Nanobody mutations at the surface of streptococcal ribosomal protein uS15

The surface this nanobody covers on uS15, a small ribosomal subunit protein from Streptococcus, is mostly helical, with some adjoining loop. It brings together residues from both ends of the chain and mixes hydrophobic, polar and charged side chains.

Target sequence: MAISKEKKNEIMAQYARHEGDTGSVEVQVAVLTWEINHLNDHIKQHKKDHATYRGLMKKIGRRRNLLAYLRRTDVNRYRELIHSLGLRR

Starting nanobody (VHH): QVQLQESGGGLVQPGGSLRLSCAASGFTVSSNNMSWVRQAPGEGREWVSSINEIGGSAYYADSVKGRFTIARDNVKNTLYLLMDSLKSDDTAVYYCARWLFNPGLTSWGQGTQVTVSS

Structure prediction before any mutation:
Amino acid sequence: MAISKEKKNEIMAQYARHEGDTGSVEVQVAVLTWEINHLNDHIKQHKKDHATYRGLMKKIGRRRNLLAYLRRTDVNRYRELIHSLGLRR
Amino acid sequence: QVQLQESGGGLVQPGGSLRLSCAASGFTVSSNNMSWVRQAPGEGREWVSSINEIGGSAYYADSVKGRFTIARDNVKNTLYLLMDSLKSDDTAVYYCARWLFNPGLTSWGQGTQVTVSS
């Protein structure tokens, strides 16, 4: 269940902080959030897929770390991002 | 070109309800970060609610949670804010926004006035 190139480009268009931005925290967290939500839906229907569950946990951890970094370094960017994606601490 | 037009504001008594609409053109509401933001006289802008496909649901400021519902109609390309149990503190100009993280590219409507008074 990989994110399509088209979907990733749509996400980047919304979350890029400037033209050409493919790697900011905003972009990375948005892509991770899409992936996490899709993997959660998959796991609800395939509860014995332990490899996918481990991958999901890694993504959740990576998103948490990125959000913590952004919160420490720029709280206004952090607030905008969590409001946009509906994320809570 | 991107355009947003709010409507549906008005004068209402405390406890009343309103539905705000935001007609969009030049982009699709379903594919974008959409938000409602309000501004009371003499105050800064306050985020009210957001919806987008990536997060999978709608999200609300604590001050309006349980009273307001954000919704969209993809056929009409329109964003809504359903406001129930209105209080005087909800008096503000309500703006619809297509939020982009490149700050110069965020699009705003002209706003619609909501006034809650007895």
């Amino acid at each position: 269940m990989a994110i399509s190139k088209e979907k990733k480009n749509e996400i980047m268009a919304q979350y890029a902080r400037h033209e050409g931005d493919t790697g900011s925290v905003e972009v990375q967290v948005a892509v991770l959030t899409w992936e996490i939500n899709h993997l959660n839906d998959h796991i609800k229907q395939h509860k014995k897929d332990h490899a996918t569950y481990r991958g999901l946990m890694k993504k959740i951890g990576r998103r948490r770390n990125l959000l913590a970094y952004l919160r420490r370094t720029d709280v206004n960017r952090y607030r905008e991002l969590i409001h946009s994606l509906g994320l809570r601490r | 070109q991107v355009q947003l037009q709010e409507s549906g504001g008005g004068l209402v008594q405390p406890g009343g309800s309103l539905r705000l609409s935001c007609a969009a053109s030049g982009f699709t509401v379903s594919s974008n970060n959409m938000s409602w933001v309000r501004q009371a006289p003499g105050e800064g802008r306050e985020w009210v609610s957001s919806i987008n496909e990536i997060g999978g649901s709608a999200y609300y400021a604590d001050s309006v949670k349980g009273r307001f519902t954000i919704a969209r109609d993809n056929v009409k390309n329109t964003l809504y804010l359903l406001m129930d149990s209105l209080k005087s503190d909800d008096t503000a100009v309500y703006y619809c926004a297509r939020w982009l993280f490149n700050p110069g590219l965020t699009s705003w409507g002209q706003g619609t006035q909501v006034t809650v008074s007895s």

Numbering runs sequentially along each chain, with no antibody scheme. All structures and outcomes here are computed predictions, and none has been checked at the bench. Each step makes one mutation in the template, meaning the best design so far.

1. Serine goes in place of Phe101 in CDR3. The phenylalanine lies against target Tyr15, Glu26, Glu80, Leu81 and Ser84, and shares a backbone hydrogen bond with target Gln14. When this mutation is applied, binding should persist about unchanged. Serine keeps the backbone bond and adds hydrogen bonds with target Tyr15 and Arg17, while binder Trp99 settles against target Tyr15 and Ser84. These gains may offset the missing ring. The template keeps Phe101.

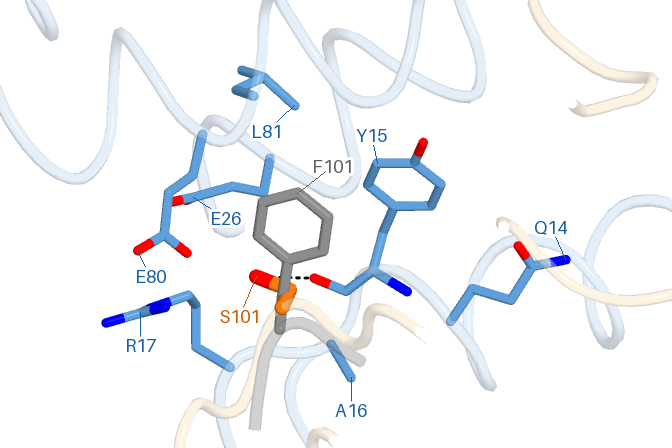
Serine (orange) in place of Phe101 (gray), with target residues in blue, including Gln14, Tyr15, Arg17 and Glu26. Each close-up shows one of several predicted models, with close polar atoms joined by dashes; only those that persist from model to model count as bonds in the text.

2. Leucine goes in place of Ile54 in CDR2. The isoleucine nestles among target Ile11, Tyr15, Thr33, Trp34 and Leu85, and its backbone hydrogen-bonds to target Asn37. The model's output is impaired binding. No reliable bound arrangement emerges, so there are no new contacts to read. Since the two side chains are isomers, this largely hydrophobic patch probably cares about where the chain branches. Ile54 stays.

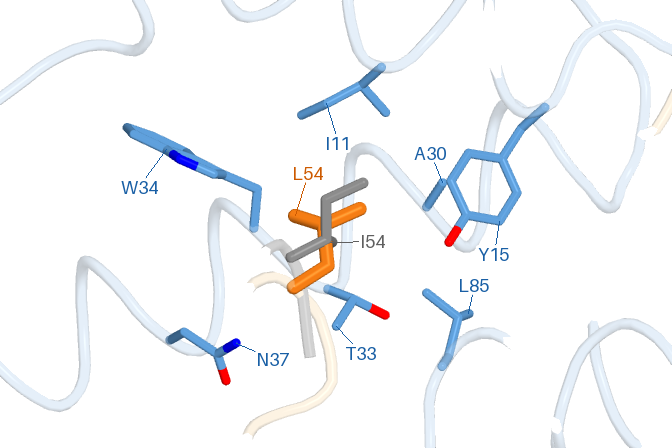
Leucine in place of Ile54, with target Ile11, Tyr15, Trp34 and Leu85.

3. Let's talk about threonine in place of Glu53, a CDR2 residue that forms a salt bridge with target Lys7. It is predicted to hurt binding. The complex cannot be modelled with confidence, but a short, neutral side chain cannot supply that charge pair, which is the likely cost. Glu53 stays.

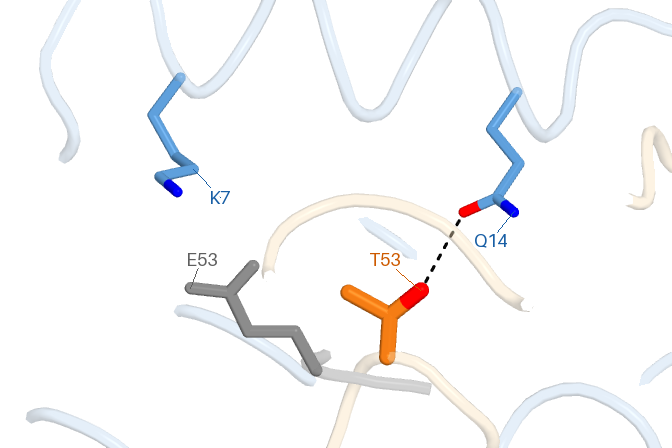
Threonine in place of Glu53, with target Lys7 and Gln14.

4. Histidine goes in place of Trp99, a CDR3 residue that only grazes target Gln14 and Glu80. Relative to the template, this seems in the model to strongly disfavor complex formation. The nanobody's placement becomes uncertain. Such light contacts do not explain so large a loss, though a smaller, more polar ring might support the loop poorly. Trp99 stays.

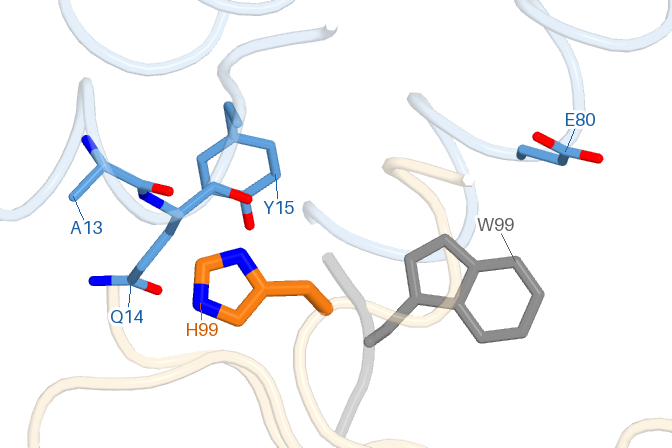
Histidine in place of Trp99, with target Ala13, Gln14, Tyr15 and Glu80.

5. Arginine goes in place of Leu100, which rests against target Gln14 from CDR3. Applied to this binder, the mutation is predicted to be beneficial for binding. Arginine keeps that contact, reaches target Ala13 and hydrogen-bonds to its backbone. Elsewhere, binder Tyr59 trades contact with target Leu85 for packing and a hydrogen bond at target His83, and binder Lys65 is no longer close to the like charge of target Arg88. A long hydrogen-bond donor plausibly suits the exposed carbonyls near the end of a helix. Arg100 joins the template.

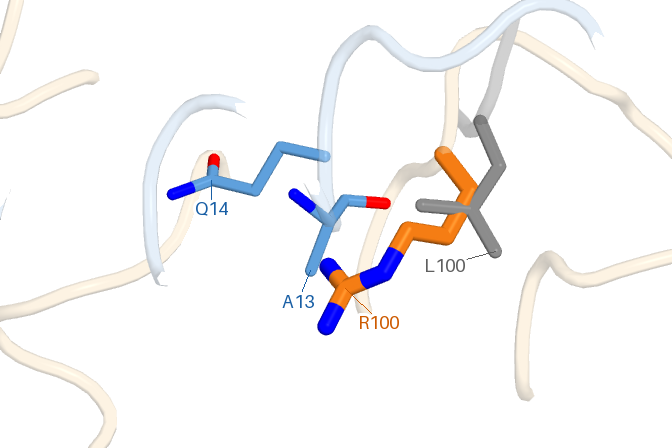
Arginine in place of Leu100, with target Ala13 and Gln14.

6. Histidine goes in place of Arg100, which lies along target Ala13 and Gln14 and bonds to the former's backbone. With this mutation, binding is expected to weaken sharply. There is no dependable structure to inspect. A short, rigid ring may reproduce neither arginine's reach nor the aliphatic packing that leucine also offers. Arg100 stays.

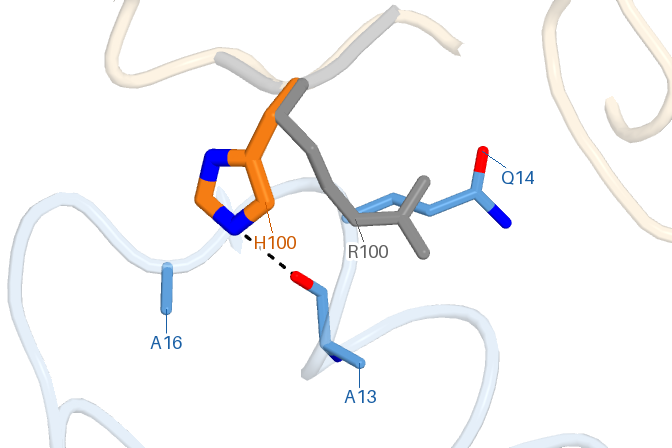
Histidine in place of Arg100, with target Ala13, Gln14 and Ala16.

7. Aspartate goes in place of Asn52, a CDR2 residue that hydrogen-bonds to target Tyr15 and the backbone of target Ser84. The computed result is greatly impaired binding. Aspartate makes no lasting contact, and binder Asn33, Trp47 and Ile54 lose contacts with target Ser84, His83 and Leu85, respectively. The likely trouble is that aspartate lacks the amide's donor group and brings a negative charge toward a backbone carbonyl. Asn52 stays.

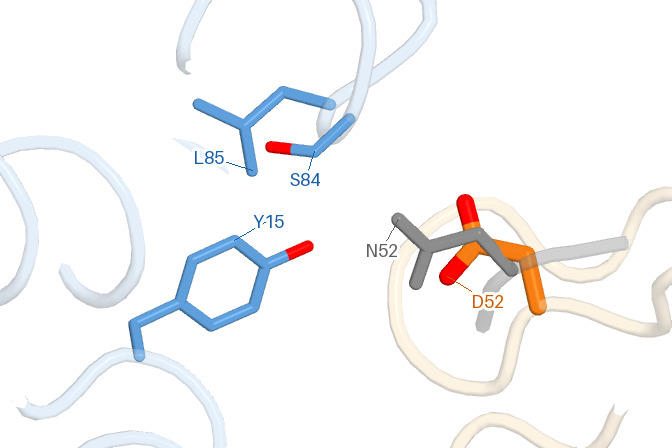
Aspartate in place of Asn52, with target Tyr15, Ser84 and Leu85.

8. Consider aspartate in place of Gly56, which just brushes target Asn37 from CDR2. It hurts predicted binding. The aspartate finds no stable partner, while binder Ile54 loses its packing against target Tyr15 and its backbone bond to target Asn37. Glycine may permit a loop shape that seats this neighbor properly. Gly56 stays.

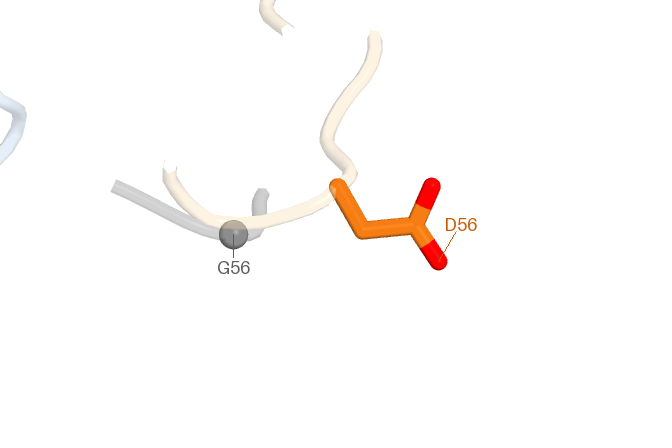
Aspartate in place of Gly56, with no target residue near enough to be drawn.

9. Alanine goes in place of Asn52, whose amide links target Tyr15 and the backbone of target Ser84. Compared with the template, complex formation is predicted to be much less favorable. The model settles on no trustworthy arrangement. Because a neutral replacement suffers as well as a charged one, the amide's hydrogen bonds probably matter in themselves. Asn52 stays.

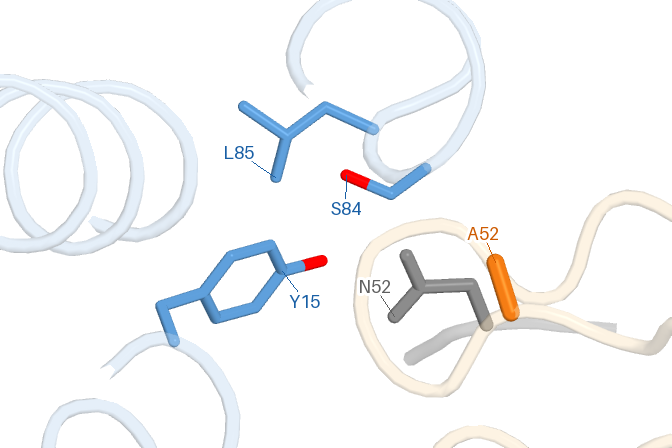
Alanine in place of Asn52, with target Tyr15, Ser84 and Leu85.

10. Arginine goes in place of Asn102 in CDR3, which in the current template only skims target Ala16 and Arg17. In this binder, the mutation is predicted to benefit binding. Arginine lies against target Arg17 and His18, although binder Arg100 loses its packing against target Ala13. The longer side chain probably helps by covering more of this target loop, since no salt bridge appears, even with target Glu19 nearby. Arg102 joins the template.

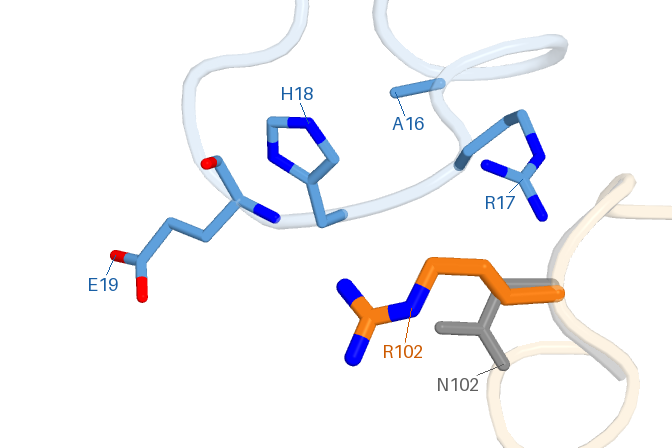
Arginine in place of Asn102, with target Ala16, Arg17, His18 and Glu19.

11. Threonine goes in place of Phe101, which now contacts target Tyr15, Arg17, Glu26 and Glu80 and keeps its backbone bond to target Gln14. Once the mutation is made, modelled binding weakens. Threonine retains that bond, adds hydrogen bonds to the backbone of target Gln14 and Tyr15, and packs along target Tyr15, Ala16 and Arg17, but reaches neither glutamate. Here the polar gains apparently fail to repay the lost packing. The contacts do not settle why serine is tolerated in the earlier template. Phe101 stays.

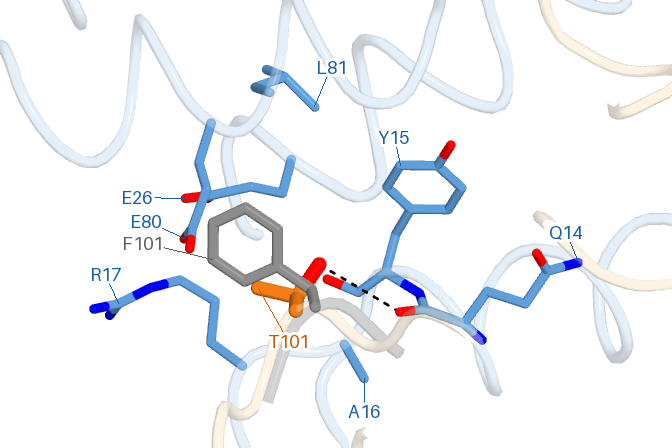
Threonine in place of Phe101, with target Gln14, Tyr15, Arg17, Glu26 and Glu80.

12. Isoleucine goes in place of Trp99, which in this template leans on target Tyr15 and Ser84. The model returns impaired binding. Isoleucine makes only glancing contact with target Gln14, and binder Tyr59 lets go of target His83, although binder Asn33 and Ser50 pick up hydrogen bonds. A broad, hydrophobic ring probably fills this space better than a branched chain. Trp99 stays.

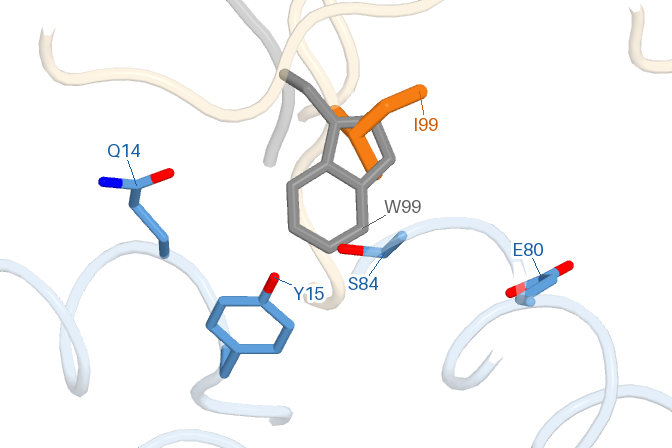
Isoleucine in place of Trp99, with target Gln14, Tyr15, Glu80 and Ser84.

13. Now take tyrosine in place of Glu53, the salt-bridge partner of target Lys7. It is predicted to hurt binding badly. The ring merely grazes target Lys7, Glu10, Ile11 and Gln14. Binder Ile54 loses its bond to target Asn37, and binder Tyr59 loses its bonds to the backbone of target His83 and Ser84. Added bulk may unsettle CDR2 on top of removing the charge pair. Glu53 stays.

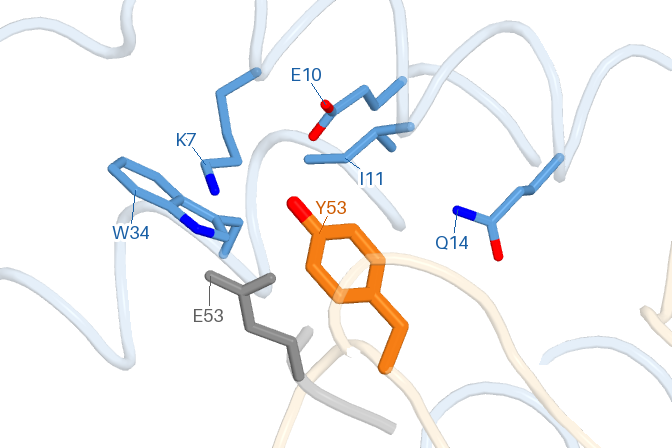
Tyrosine in place of Glu53, with target Lys7, Glu10, Ile11 and Gln14.

14. Serine goes in place of Asn32, a CDR1 residue in marginal contact with target Gln14. Relative to the template, the mutation seems to heavily disfavor the modelled complex. Serine's own contact is just as marginal, but binder Asn33 and Tyr59 lose their bonds to the backbone of target Ser84, and the tyrosine also loses its bond to target His83. The effect looks indirect, perhaps through loop shape. Asn32 stays.

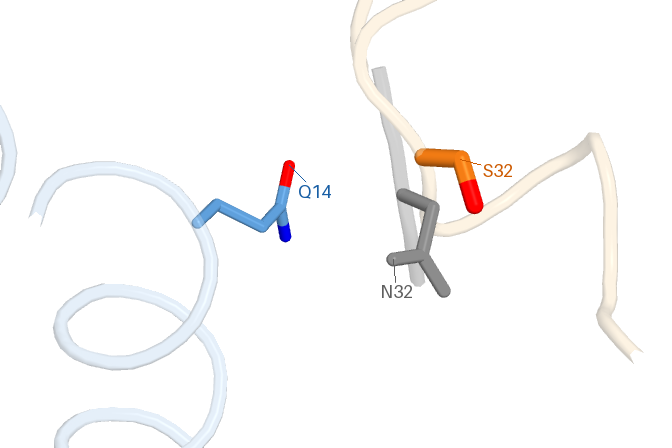
Serine in place of Asn32, with target Gln14.

15. Leucine goes in place of Asn32, again starting from that faint contact with target Gln14. Applied here, it is predicted to be highly detrimental to binding. Leucine does pack against the glutamine, but the backbones of binder Ser31 and Asn33 both lose their hydrogen bonds to it. Together with the previous step, this suggests that the asparagine helps position other residues for bonding. Asn32 stays.

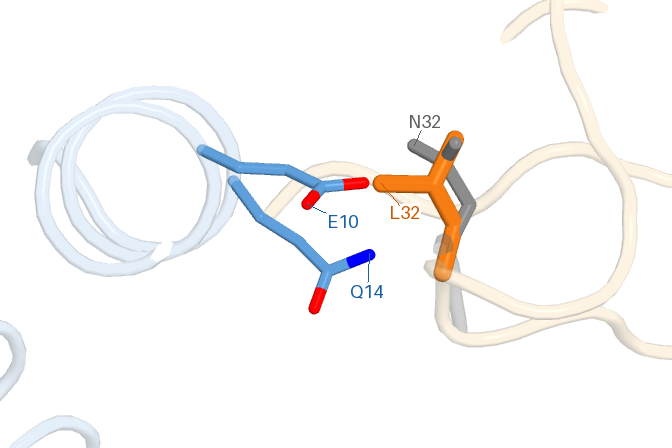
Leucine in place of Asn32, with target Glu10 and Gln14.

16. Isoleucine goes in place of Phe101, whose ring meets target Tyr15, Arg17, Glu26 and Glu80 while its backbone bonds to target Gln14. When this mutation is applied, binding is expected to strengthen. Isoleucine preserves the backbone bond and fits against target Tyr15, Ala16 and Glu26, and binder Arg100 regains its packing against target Ala13. Threonine branches the same way but is smaller and polar, so the gain may come from compact hydrophobic bulk that fits more snugly than a ring. Ile101 joins the template.

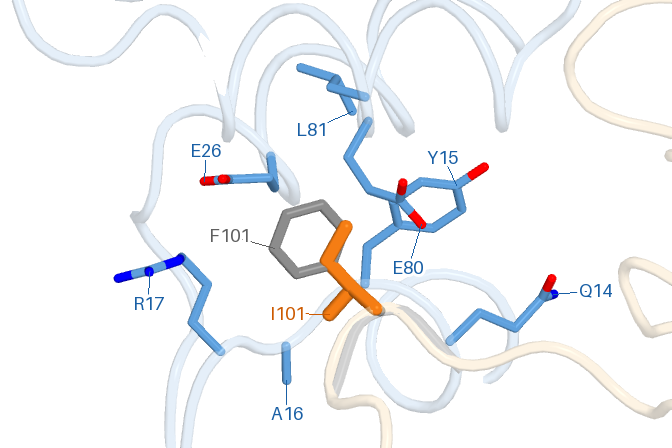
Isoleucine in place of Phe101, with target Gln14, Tyr15, Ala16 and Glu26.

17. Histidine goes in place of Ser31 in CDR1, which hydrogen-bonds through its backbone to target Gln14. The model's output is essentially unaltered binding. Histidine keeps that bond and adds packing and a hydrogen bond with target Glu10. The new polar contact may only just repay the cost of displacing water. Ser31 stays.

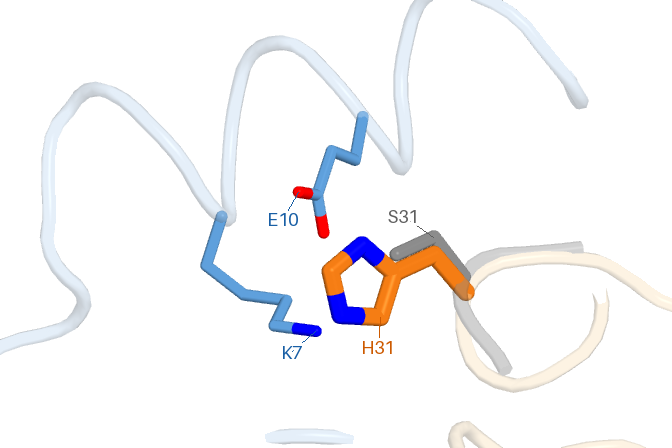
Histidine in place of Ser31, with target Lys7 and Glu10.

18. Let's look at tyrosine in place of Glu53 in the template carrying Ile101, where the glutamate still pairs with target Lys7. It hurts predicted binding. This time tyrosine lies against target Glu10 and Ile11 and hydrogen-bonds to the former. However, binder Asn52 exchanges its bonds to target Tyr15 and Ser84 for one to the backbone of target Leu85, and binder Ile54 comes away from target Tyr15. The new contacts apparently cannot make up for the lost salt bridge and the disturbed neighbors. Glu53 stays.

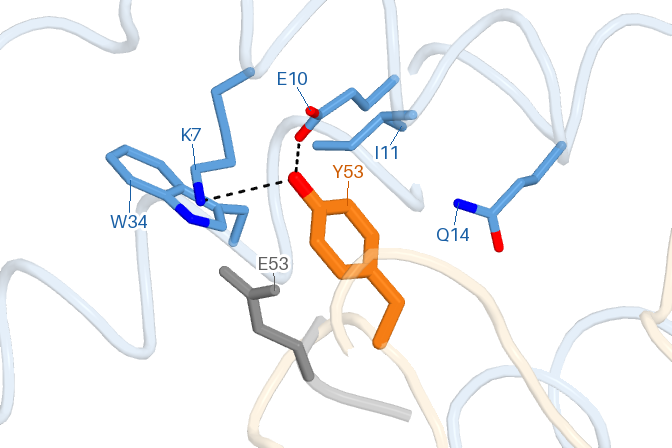
Tyrosine in place of Glu53, with target Lys7, Glu10, Ile11 and Trp34.

19. Phenylalanine goes in place of Trp99, which rests on target Tyr15 and Ser84 and now also hydrogen-bonds to target Glu80. Relative to the template, predicted complex formation seems about unaffected. Phenylalanine keeps the packing without the hydrogen bond. Binder Tyr59 gains contact with target Leu85, while binder Asn52 loses its bond to target Tyr15. Given the histidine and isoleucine results, a hydrophobic aromatic ring is probably what counts here. Trp99 stays.

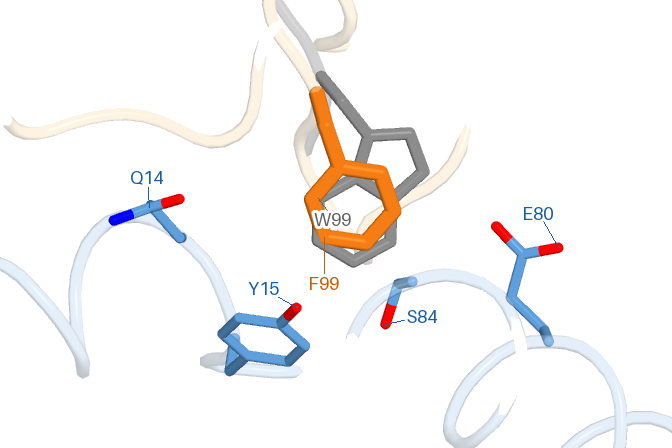
Phenylalanine in place of Trp99, with target Gln14, Tyr15, Glu80 and Ser84.

The best design overall is the template from step 16, with arginine in place of Leu100, isoleucine in place of Phe101 and arginine in place of Asn102. It is predicted to bind far better than the starting nanobody, and its interface is modelled with confidence.

Final sequence: QVQLQESGGGLVQPGGSLRLSCAASGFTVSSNNMSWVRQAPGEGREWVSSINEIGGSAYYADSVKGRFTIARDNVKNTLYLLMDSLKSDDTAVYYCARWRIRPGLTSWGQGTQVTVSS

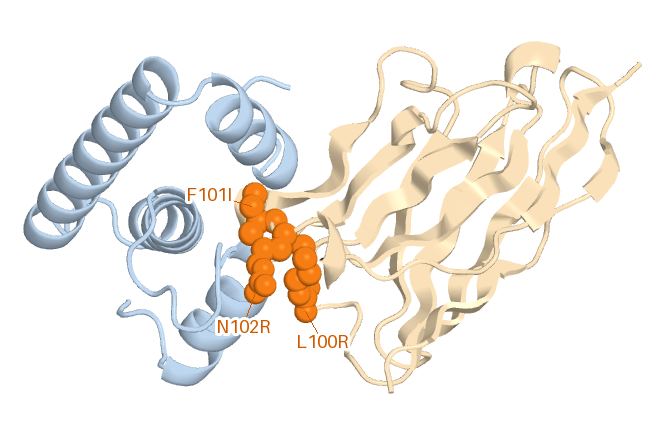
The whole final complex, with the target pale blue, the binder pale orange and the side chains that differ from the start as orange spheres.

So what does this target want from a binder? In CDR3, the predictions favor tryptophan or phenylalanine at 99 against target Tyr15 and Ser84, arginine at 100 to reach the backbone of target Ala13, isoleucine at 101 against target Tyr15, Ala16 and Glu26, and arginine at 102 along target Arg17 and His18. In CDR2, they favor the amide of Asn52, the negative charge of Glu53 opposite target Lys7, the particular shape of Ile54 in the hydrophobic patch, and glycine at 56. In CDR1, they favor keeping Asn32 between the residues whose backbones bond to target Gln14. Binder Trp47 and Tyr59 also sit against target His83, though neither is varied here.

The predictions argue against histidine at 99 or 100, isoleucine at 99, threonine at 101, and giving up the amides at 32 and 52 or the salt bridge at 53. They also discourage judging a side chain by its own contacts alone, since a mutation can touch more of the target while its neighbors lose their hydrogen bonds.